# Editing a minibinder against RsfS

The target was the bacterial ribosomal silencing factor RsfS: MDIRTKQRAVVEALEDVKGRDIVVFNVAAQTAYFERVVIASGDSNRQVNALATHVHQKLKAMGANVVGIEGRRNGEWVLVDLGDIVVHVMHPAVRSHYNLEELWGGKEVKLKKETKARPAAKARRAAPKKKPARGKTVRSRSRK

The starting minibinder: MSEEKYPYEELVRPLLRVFAHNLQGDDPKKREPAKKFLRKMYRDPEFREKIEEVIRRHFPDPKVAEKLMSAAREEQ

Folding the sequences together gives this model.
Amino acid sequence: MDIRTKQRAVVEALEDVKGRDIVVFNVAAQTAYFERVVIASGDSNRQVNALATHVHQKLKAMGANVVGIEGRRNGEWVLVDLGDIVVHVMHPAVRSHYNLEELWGGKEVKLKKETKARPAAKARRAAPKKKPARGKTVRSRSRK
Amino acid sequence: MSEEKYPYEELVRPLLRVFAHNLQGDDPKKREPAKKFLRKMYRDPEFREKIEEVIRRHFPDPKVAEKLMSAAREEQ
Repeated sequence: MDIRTKQRAVVEALEDVKGRDIVVFNVAAQTAYFERVVIASGDSNRQVNALATHVHQKLKAMGANVVGIEGRRNGEWVLVDLGDIVVHVMHPAVRSHYNLEELWGGKEVKLKKETKARPAAKARRAAPKKKPARGKTVRSRSRK
Repeated sequence: MSEEKYPYEELVRPLLRVFAHNLQGDDPKKREPAKKFLRKMYRDPEFREKIEEVIRRHFPDPKVAEKLMSAAREEQ
């Protein structure tokens, strides 16, 4: 599985469980042992564990090799090792104290904003035909 | 099976290898964050114990082990 597909799946898995402050760093220039570090926050120990478990399950279901997962006992810092990607899911207080971003943050990978970049502008130009607007003729254009 | 509070094993061993490389290199932009992070870990007693264990077991070159320990404890 190529790393961009794996990275997208990780970010999506974190978003599925409402992970916060998701950042991705390209660390290939800093180490030969992995290429990406992903860091995300969960607001409770339960959410931290849920985020990490979902990443693990989603990537495994896609055929990725999950090397390891550790730290689930307390749910304050869980690491999911996907080989070329290492995922840290952390409680915000622990994340702030250790500041992994300072260690790895030399080259942040821009996440694709998959939020509704709507091309609907062209659809609006092409008048909707599905709903004849007979009732709207009186209230919309011919307002007097 | 034995779950720990933090990912001590999966975190410490690969990080110490990165830190050993960065502490010996000539790039202060890599060296200084490595020193700072290592000191933060070493101040936590459970991280300290794991760090010392990993250095003893996996860093047999005494010069490398001493550089890691010196950075963890502050400079000497």

All structures and binding outcomes here were predicted by computer, not measured in a lab.

## Design 1

The edits were E4R, P7A, L11K and R17V. Binder Glu4 sat near target Glu70, Pro7 and Leu11 against target Trp77 and Leu79, and Arg17 against target Tyr33.

Following these edits, predicted binding was far weaker, so the start remained the working design. No reliable pose emerged; perhaps lysine's charge suited the greasy patch poorly.

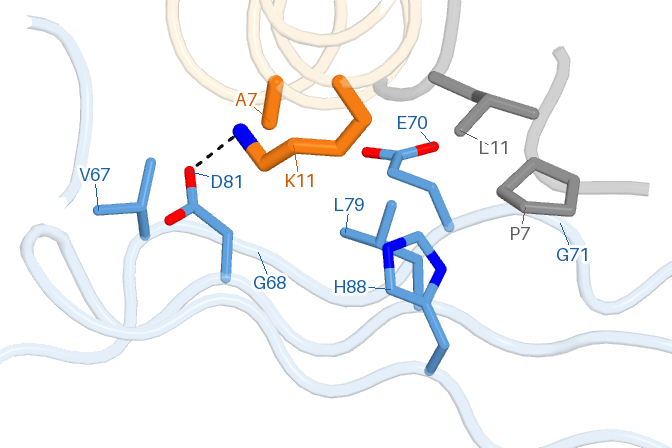
L11K and P7A (old side chains gray, new orange), with target residues including Glu70 and Leu79 in blue. In every panel, a dashed line is a polar contact in that particular model; only those that persist from model to model count as bonds in the text.

## Design 2

Next came K5Q, Y6R, Y8K and F47I. On the target, the old residues respectively touched Asn74, Glu76 and Trp77, Glu70 (faintly), and Trp77 and Tyr98.

Against the working design, this was predicted to be a far poorer binder. Its placement was uncertain, but losing aromatic contacts may have hurt.

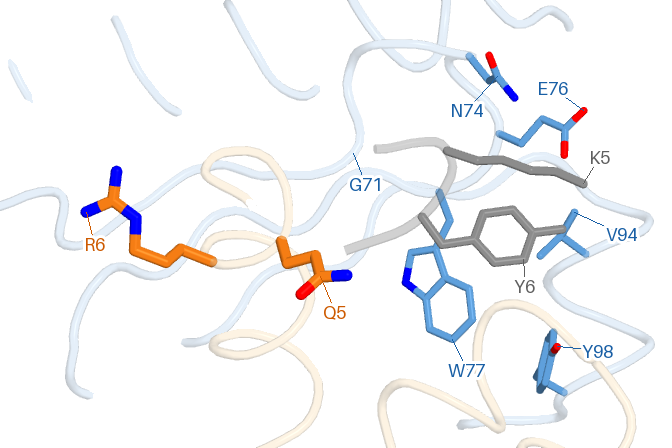
Y6R and K5Q on the earlier pose, with target Asn74, Glu76 and Trp77.

## Design 3

E10A and R17Y changed a glutamate close to target Glu70 and Asp81, and an arginine against target Tyr33.

Predicted binding improved, and both edits were kept. Binder Ala10 retained the backbone hydrogen bond to target Glu70, while Tyr17 lay against target Tyr33. Relieving repulsion between negative charges probably helped, though the tyrosine may have too.

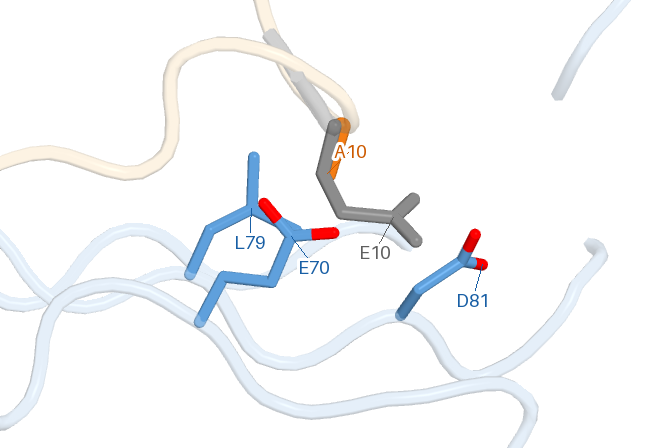
E10A with target Glu70, Leu79 and Asp81.

## Design 4

Before Y8F, A10S and F37I, binder Tyr8 grazed target Glu70, Ala10 bonded to it, and Phe37 met target Tyr98, Leu100 and Leu103.

What these edits did was boost predicted binding, and all were carried forward. Binder Phe8's backbone and Ser10's hydroxyl added hydrogen bonds to target Glu70. Binder Ile37 kept the leucine contacts, while Met41 reached target Tyr98. Either region could explain the gain.

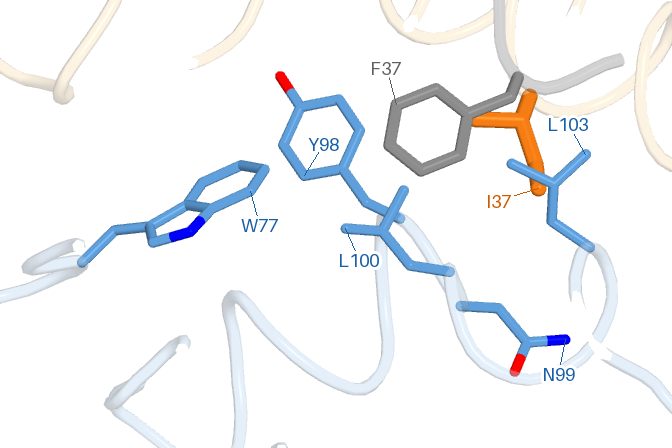
F37I with target Tyr98, Leu100 and Leu103.

## Design 5

P7K and D44L replaced a proline nestled against target Glu70, Gly71, Trp77 and Leu79, and an aspartate brushing target Tyr98.

With these edits introduced, binding was expected to weaken sharply. Binder Lys7 only skimmed target Glu70, Leu44 added little, and Tyr6 left target Trp77, suggesting a loosened loop.

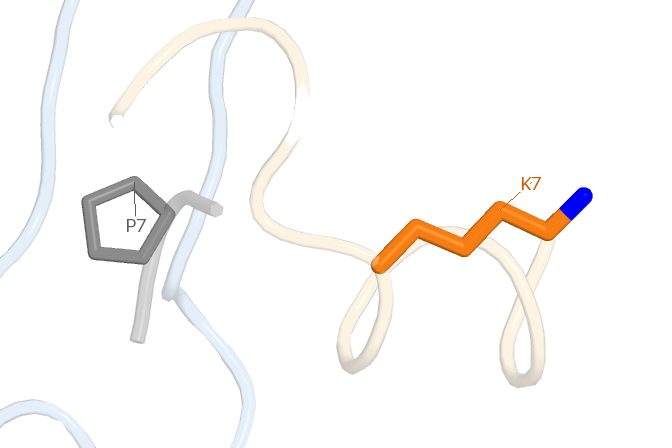
P7K, with the old binder laid onto the new pose.

## Design 6

F8R and I37F altered a residue whose backbone bonded to target Glu70, and another touching target Leu100 and Leu103.

For this variant, the modelled interface bound far worse. Binder Arg8 formed a salt bridge with target Asp81 and Phe37 reached target Trp77, but the pose shifted and binder Tyr6, Pro7 and Phe47 lost contacts. Those losses apparently outweighed the gains.

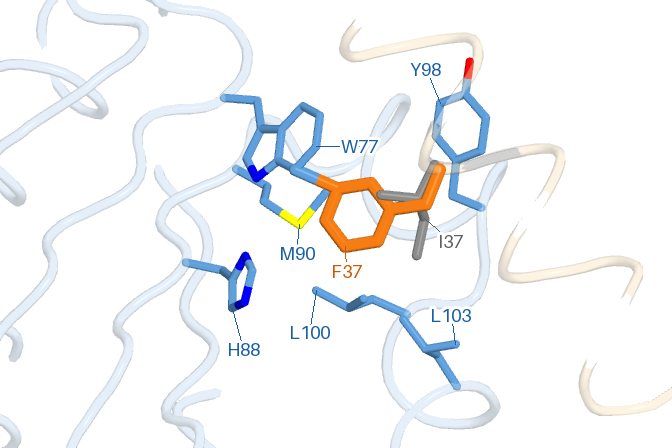
I37F overlaid on the new pose, with target Trp77, Leu100 and Leu103.

## Design 7

This design combined Y6R, E9R, K30L and M41L. Binder Tyr6 touched target Trp77, Val94 and Tyr98; Glu9's backbone bonded to target Glu70; Lys30 had no lasting partner; and Met41 met target Tyr98.

Following these edits, predicted binding was stronger, and this became the working design. In a shifted pose, binder Arg6 made a salt bridge with target Asp81 and hydrogen bonds to the target backbone at Tyr33 and Gly83. Binder Arg9 kept its backbone bond, Phe8 settled against target Phe34, Leu41 spanned target Trp77 and Tyr98, and Leu30 stayed peripheral. Added positive charge plausibly suited this acidic surface, but Y6R also appeared in design 2, so context seemed to matter.

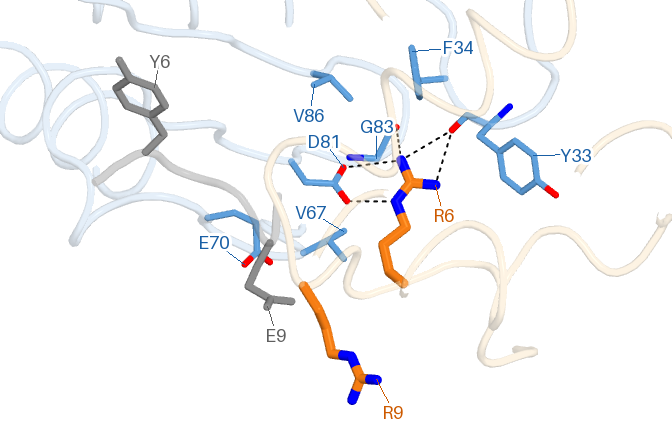
Y6R and E9R overlaid on the new pose, with target Tyr33, Glu70, Asp81 and Gly83.

## Design 8

R6Y, S10R and A34W replaced the arginine paired with target Asp81, plus residues grazing target Glu70 and Leu103.

Against the working design, the prediction was a far poorer binder. Binder Arg10 took over the salt bridge, Tyr6 returned to target Trp77, and Trp34 met target Leu103. The pose moved, however, pulling binder Phe8 off target Phe34 and Asp81, which may have been costly.

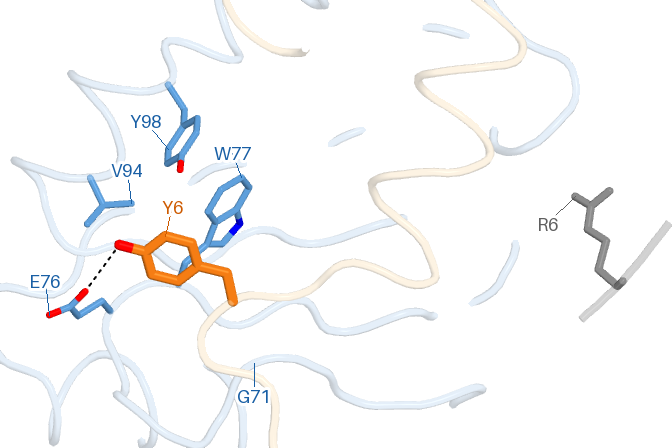
R6Y overlaid on the new pose, with target Glu76, Trp77 and Tyr98.

## Design 9

R6L and D44H changed that same arginine and an aspartate now hydrogen-bonded to target Tyr98.

Relative to the working design, computed binding deteriorated greatly. Both new residues made only glancing contact, and binder Phe8 lost its partners as the pose shifted. The lost polar bonds may have helped position the binder.

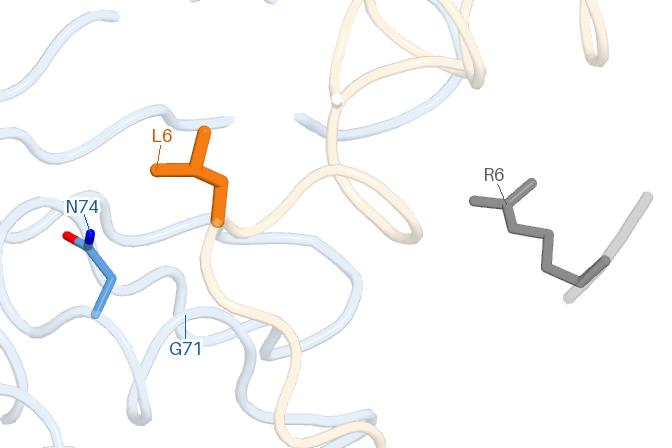
R6L overlaid on the new pose, with target Gly71 and Asn74.

## Design 10

Before L11F and P33A, binder Leu11 sat among target Glu70, Gly71, Trp77, Val78 and Leu79, and Pro33 touched target Glu102.

What the pair did was greatly reduce predicted binding. Binder Ala33 kept its contact, but Phe11 missed target Val78 and binder Arg6 lost its salt bridge. The ring may have been too bulky.

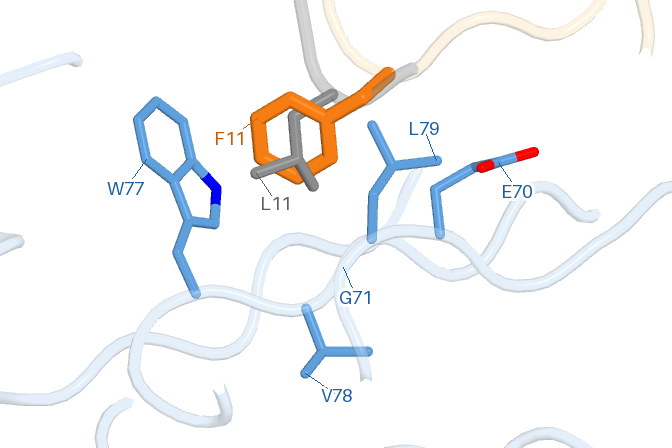
L11F with target Trp77, Val78 and Leu79.

## Design 11

F8G and L30Q replaced the ring against target Phe34 and Asp81, and a leucine at the interface's edge near target Gln30.

Once these edits were introduced, modelled binding weakened markedly. On the binder, Gly8 had no stable contact, Gln30 remained marginal, and Arg6 lost some contacts. Glycine probably both removed packing and made the loop floppier.

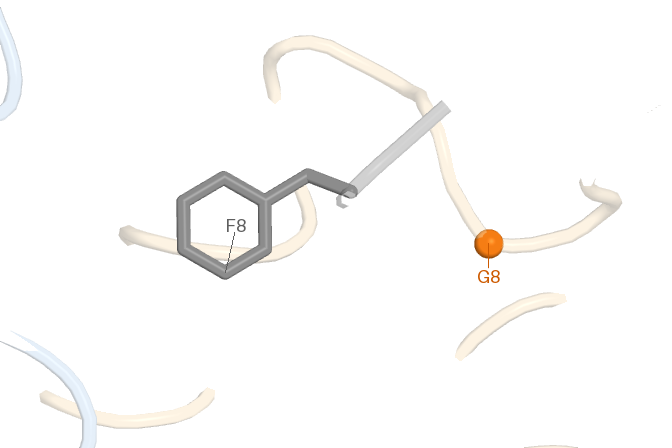
F8G, with the old binder laid onto the new pose.

## Design 12

R6E, R9N and F19W altered residues contacting target Asp81, Glu70 and Leu103, respectively.

This variant's interface was predicted to bind far worse. Binder Asn9 and Trp19 preserved their contacts, but Glu6 merely brushed target Val67. Losing positive charge and adding negative charge beside an acidic patch was a likely cause.

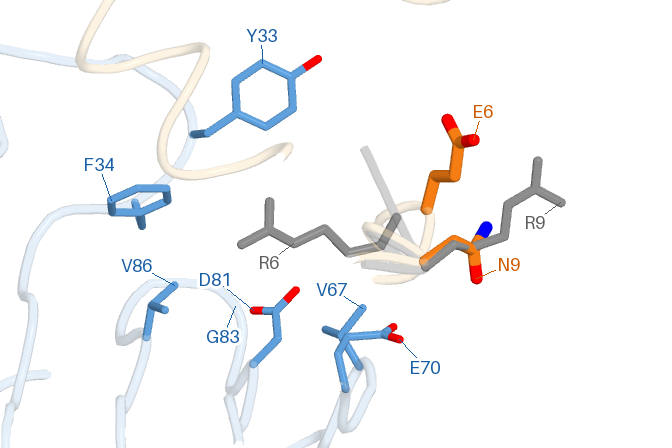
R6E and R9N with target Val67, Glu70 and Asp81.

## Design 13

R6M, F19G and L30Y changed the salt-bridging arginine, the phenylalanine against target Leu103, and the peripheral leucine.

Following these edits, the binder was predicted to bind much more weakly. Binder Met6 and Tyr30 hardly reached the target, Gly19 lost contact, and Phe8 was dislodged as the pose shifted. Glycine may also have destabilized the first helix.

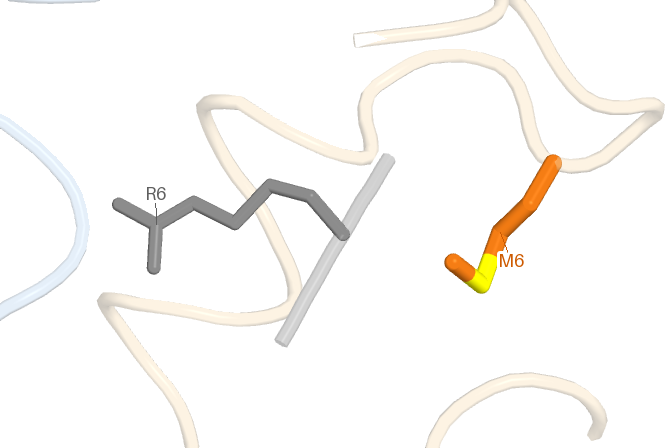
R6M, with the old binder laid onto the new pose.

## Design 14

R6Q and E46A replaced the arginine at target Asp81 and a glutamate hydrogen-bonded to target Asn74.

Against the working design, predicted binding was about unchanged, and the edits were not adopted. Binder Gln6 only grazed target Val67, which binder Lys5 now contacted, and Ala46 had no steady partner. The salt bridge thus seemed dispensable here, perhaps because the pose and binder Phe8's packing survived.

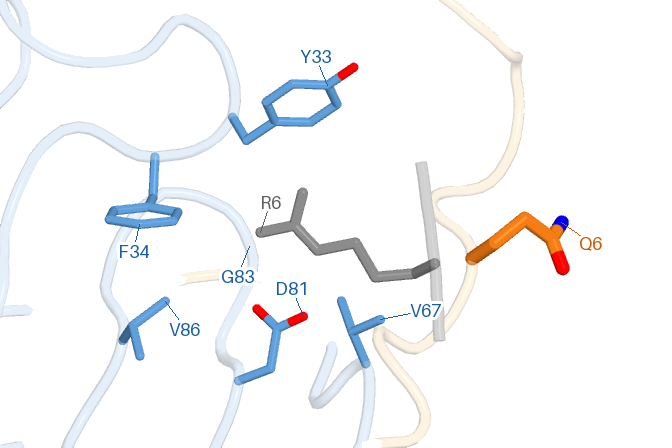
R6Q with target Val67, Asp81 and Gly83.

## Design 15

Next were S10N, L11M, L30K and P33A. Binder Ser10 and Leu30 made light contacts, Leu11 covered the patch around target Trp77, and Pro33 met target Glu102.

Predicted binding deteriorated steeply. Binder Met11 retained only target Trp77, binder Lys30 approached the similarly charged target Lys107, and binder Arg6 lost its salt bridge. Binder Asn10 and Ala33 changed little. Poorer packing and repulsion could both have contributed.

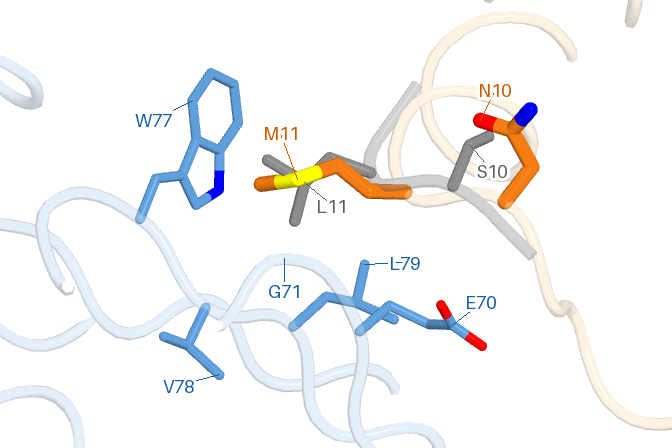
L11M and S10N with target Glu70, Trp77 and Leu79.

## Design 16

E4F and N22S changed a glutamate without steady contacts and an asparagine hydrogen-bonded to target Gln30 and the backbone of target Leu103.

What these edits did was cut predicted binding severely. Neither new residue engaged the target, the pose moved, and binder Arg6 left target Asp81. Serine was probably too short to make asparagine's bonds.

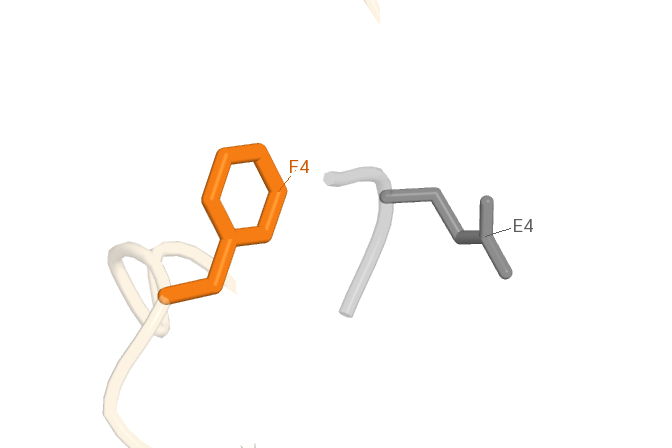
E4F, with the old binder laid onto the new pose.

## Design 17

The edits were R6L, V18G, H21Y and P33A. On the target, the arginine contacted Asp81; the valine Thr31, Phe34 and Trp104; the histidine Ala29 and Gln30; and the proline Glu102.

With these introduced, binding was expected to weaken greatly. Binder Tyr21 and Ala33 preserved their contacts, but Leu6 disengaged, Gly18 made little contact, and Arg9 lost its backbone bond. Removing valine's hydrophobic bulk plausibly contributed.

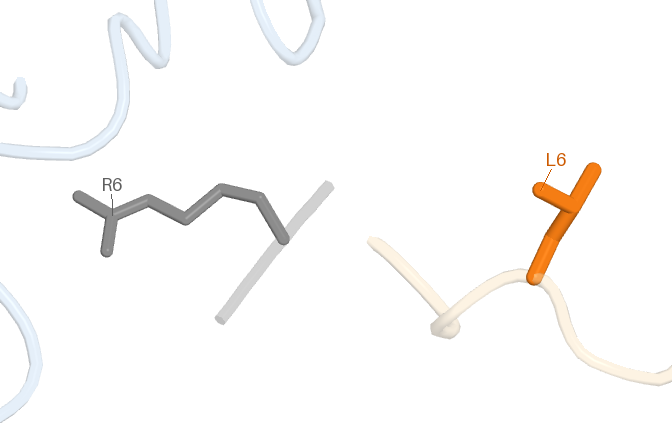
R6L, with the old binder laid onto the new pose.

## Design 18

R6F, L11F and E46Y put aromatic rings at positions contacting target Asp81, the target's Trp77 patch, and target Asn74.

For this variant, the computed interface bound far worse. Binder Phe6 and Tyr46 found no stable partners, Phe11 again missed target Val78, and binder Phe8 and Arg9 lost contacts. The loop seemed to accommodate the new rings poorly.

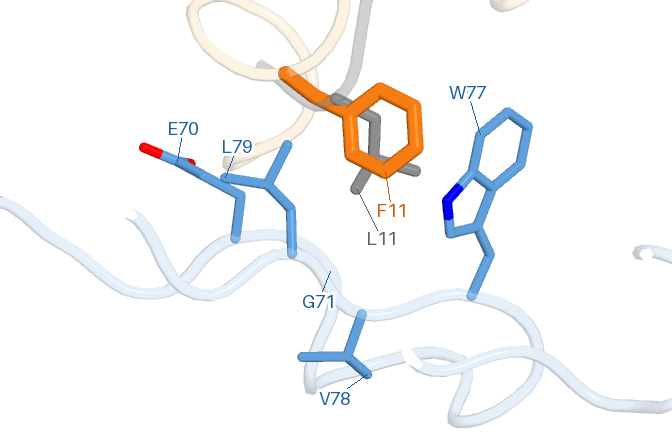
L11F with target Glu70, Trp77, Val78 and Leu79.

## The final design

Design 7 was the best overall, with a confidently modelled interface and far better predicted binding than the start. It carried Y6R, Y8F, E9R, E10S, R17Y, K30L, F37I and M41L.

Its sequence: MSEEKRPFRSLVRPLLYVFAHNLQGDDPKLREPAKKILRKLYRDPEFREKIEEVIRRHFPDPKVAEKLMSAAREEQ

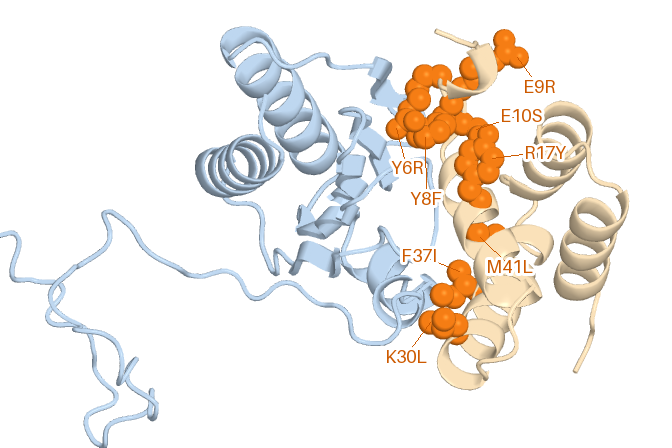
The final complex, with the target pale blue, the binder pale orange and side chains that differ from the start as orange spheres.

## What RsfS wants from a binder

Because edits always came in groups, preferences at single positions are inferences. In the binder's opening loop, the predictions favored leucine at 11 against target Trp77, Val78 and Leu79, and phenylalanine at 8 against target Phe34. Near target Glu70 and Asp81, they favored a small neutral residue at binder position 10 and arginines at 6 and 9, although glutamine at 6 was tolerated.

Along the binder's helices, they favored Tyr17 against target Tyr33, and hydrophobic Leu15, Val18, Phe19, Ile37 and Leu41 over the surface around target Trp77, Leu100, Leu103 and Trp104. Binder Asn22 supplied hydrogen bonds alongside.

The predictions argued against acidic residues facing the acidic patch, glycine at packing positions, lysine, methionine or phenylalanine at binder position 11, and gaining a salt bridge at the expense of the loop's packing.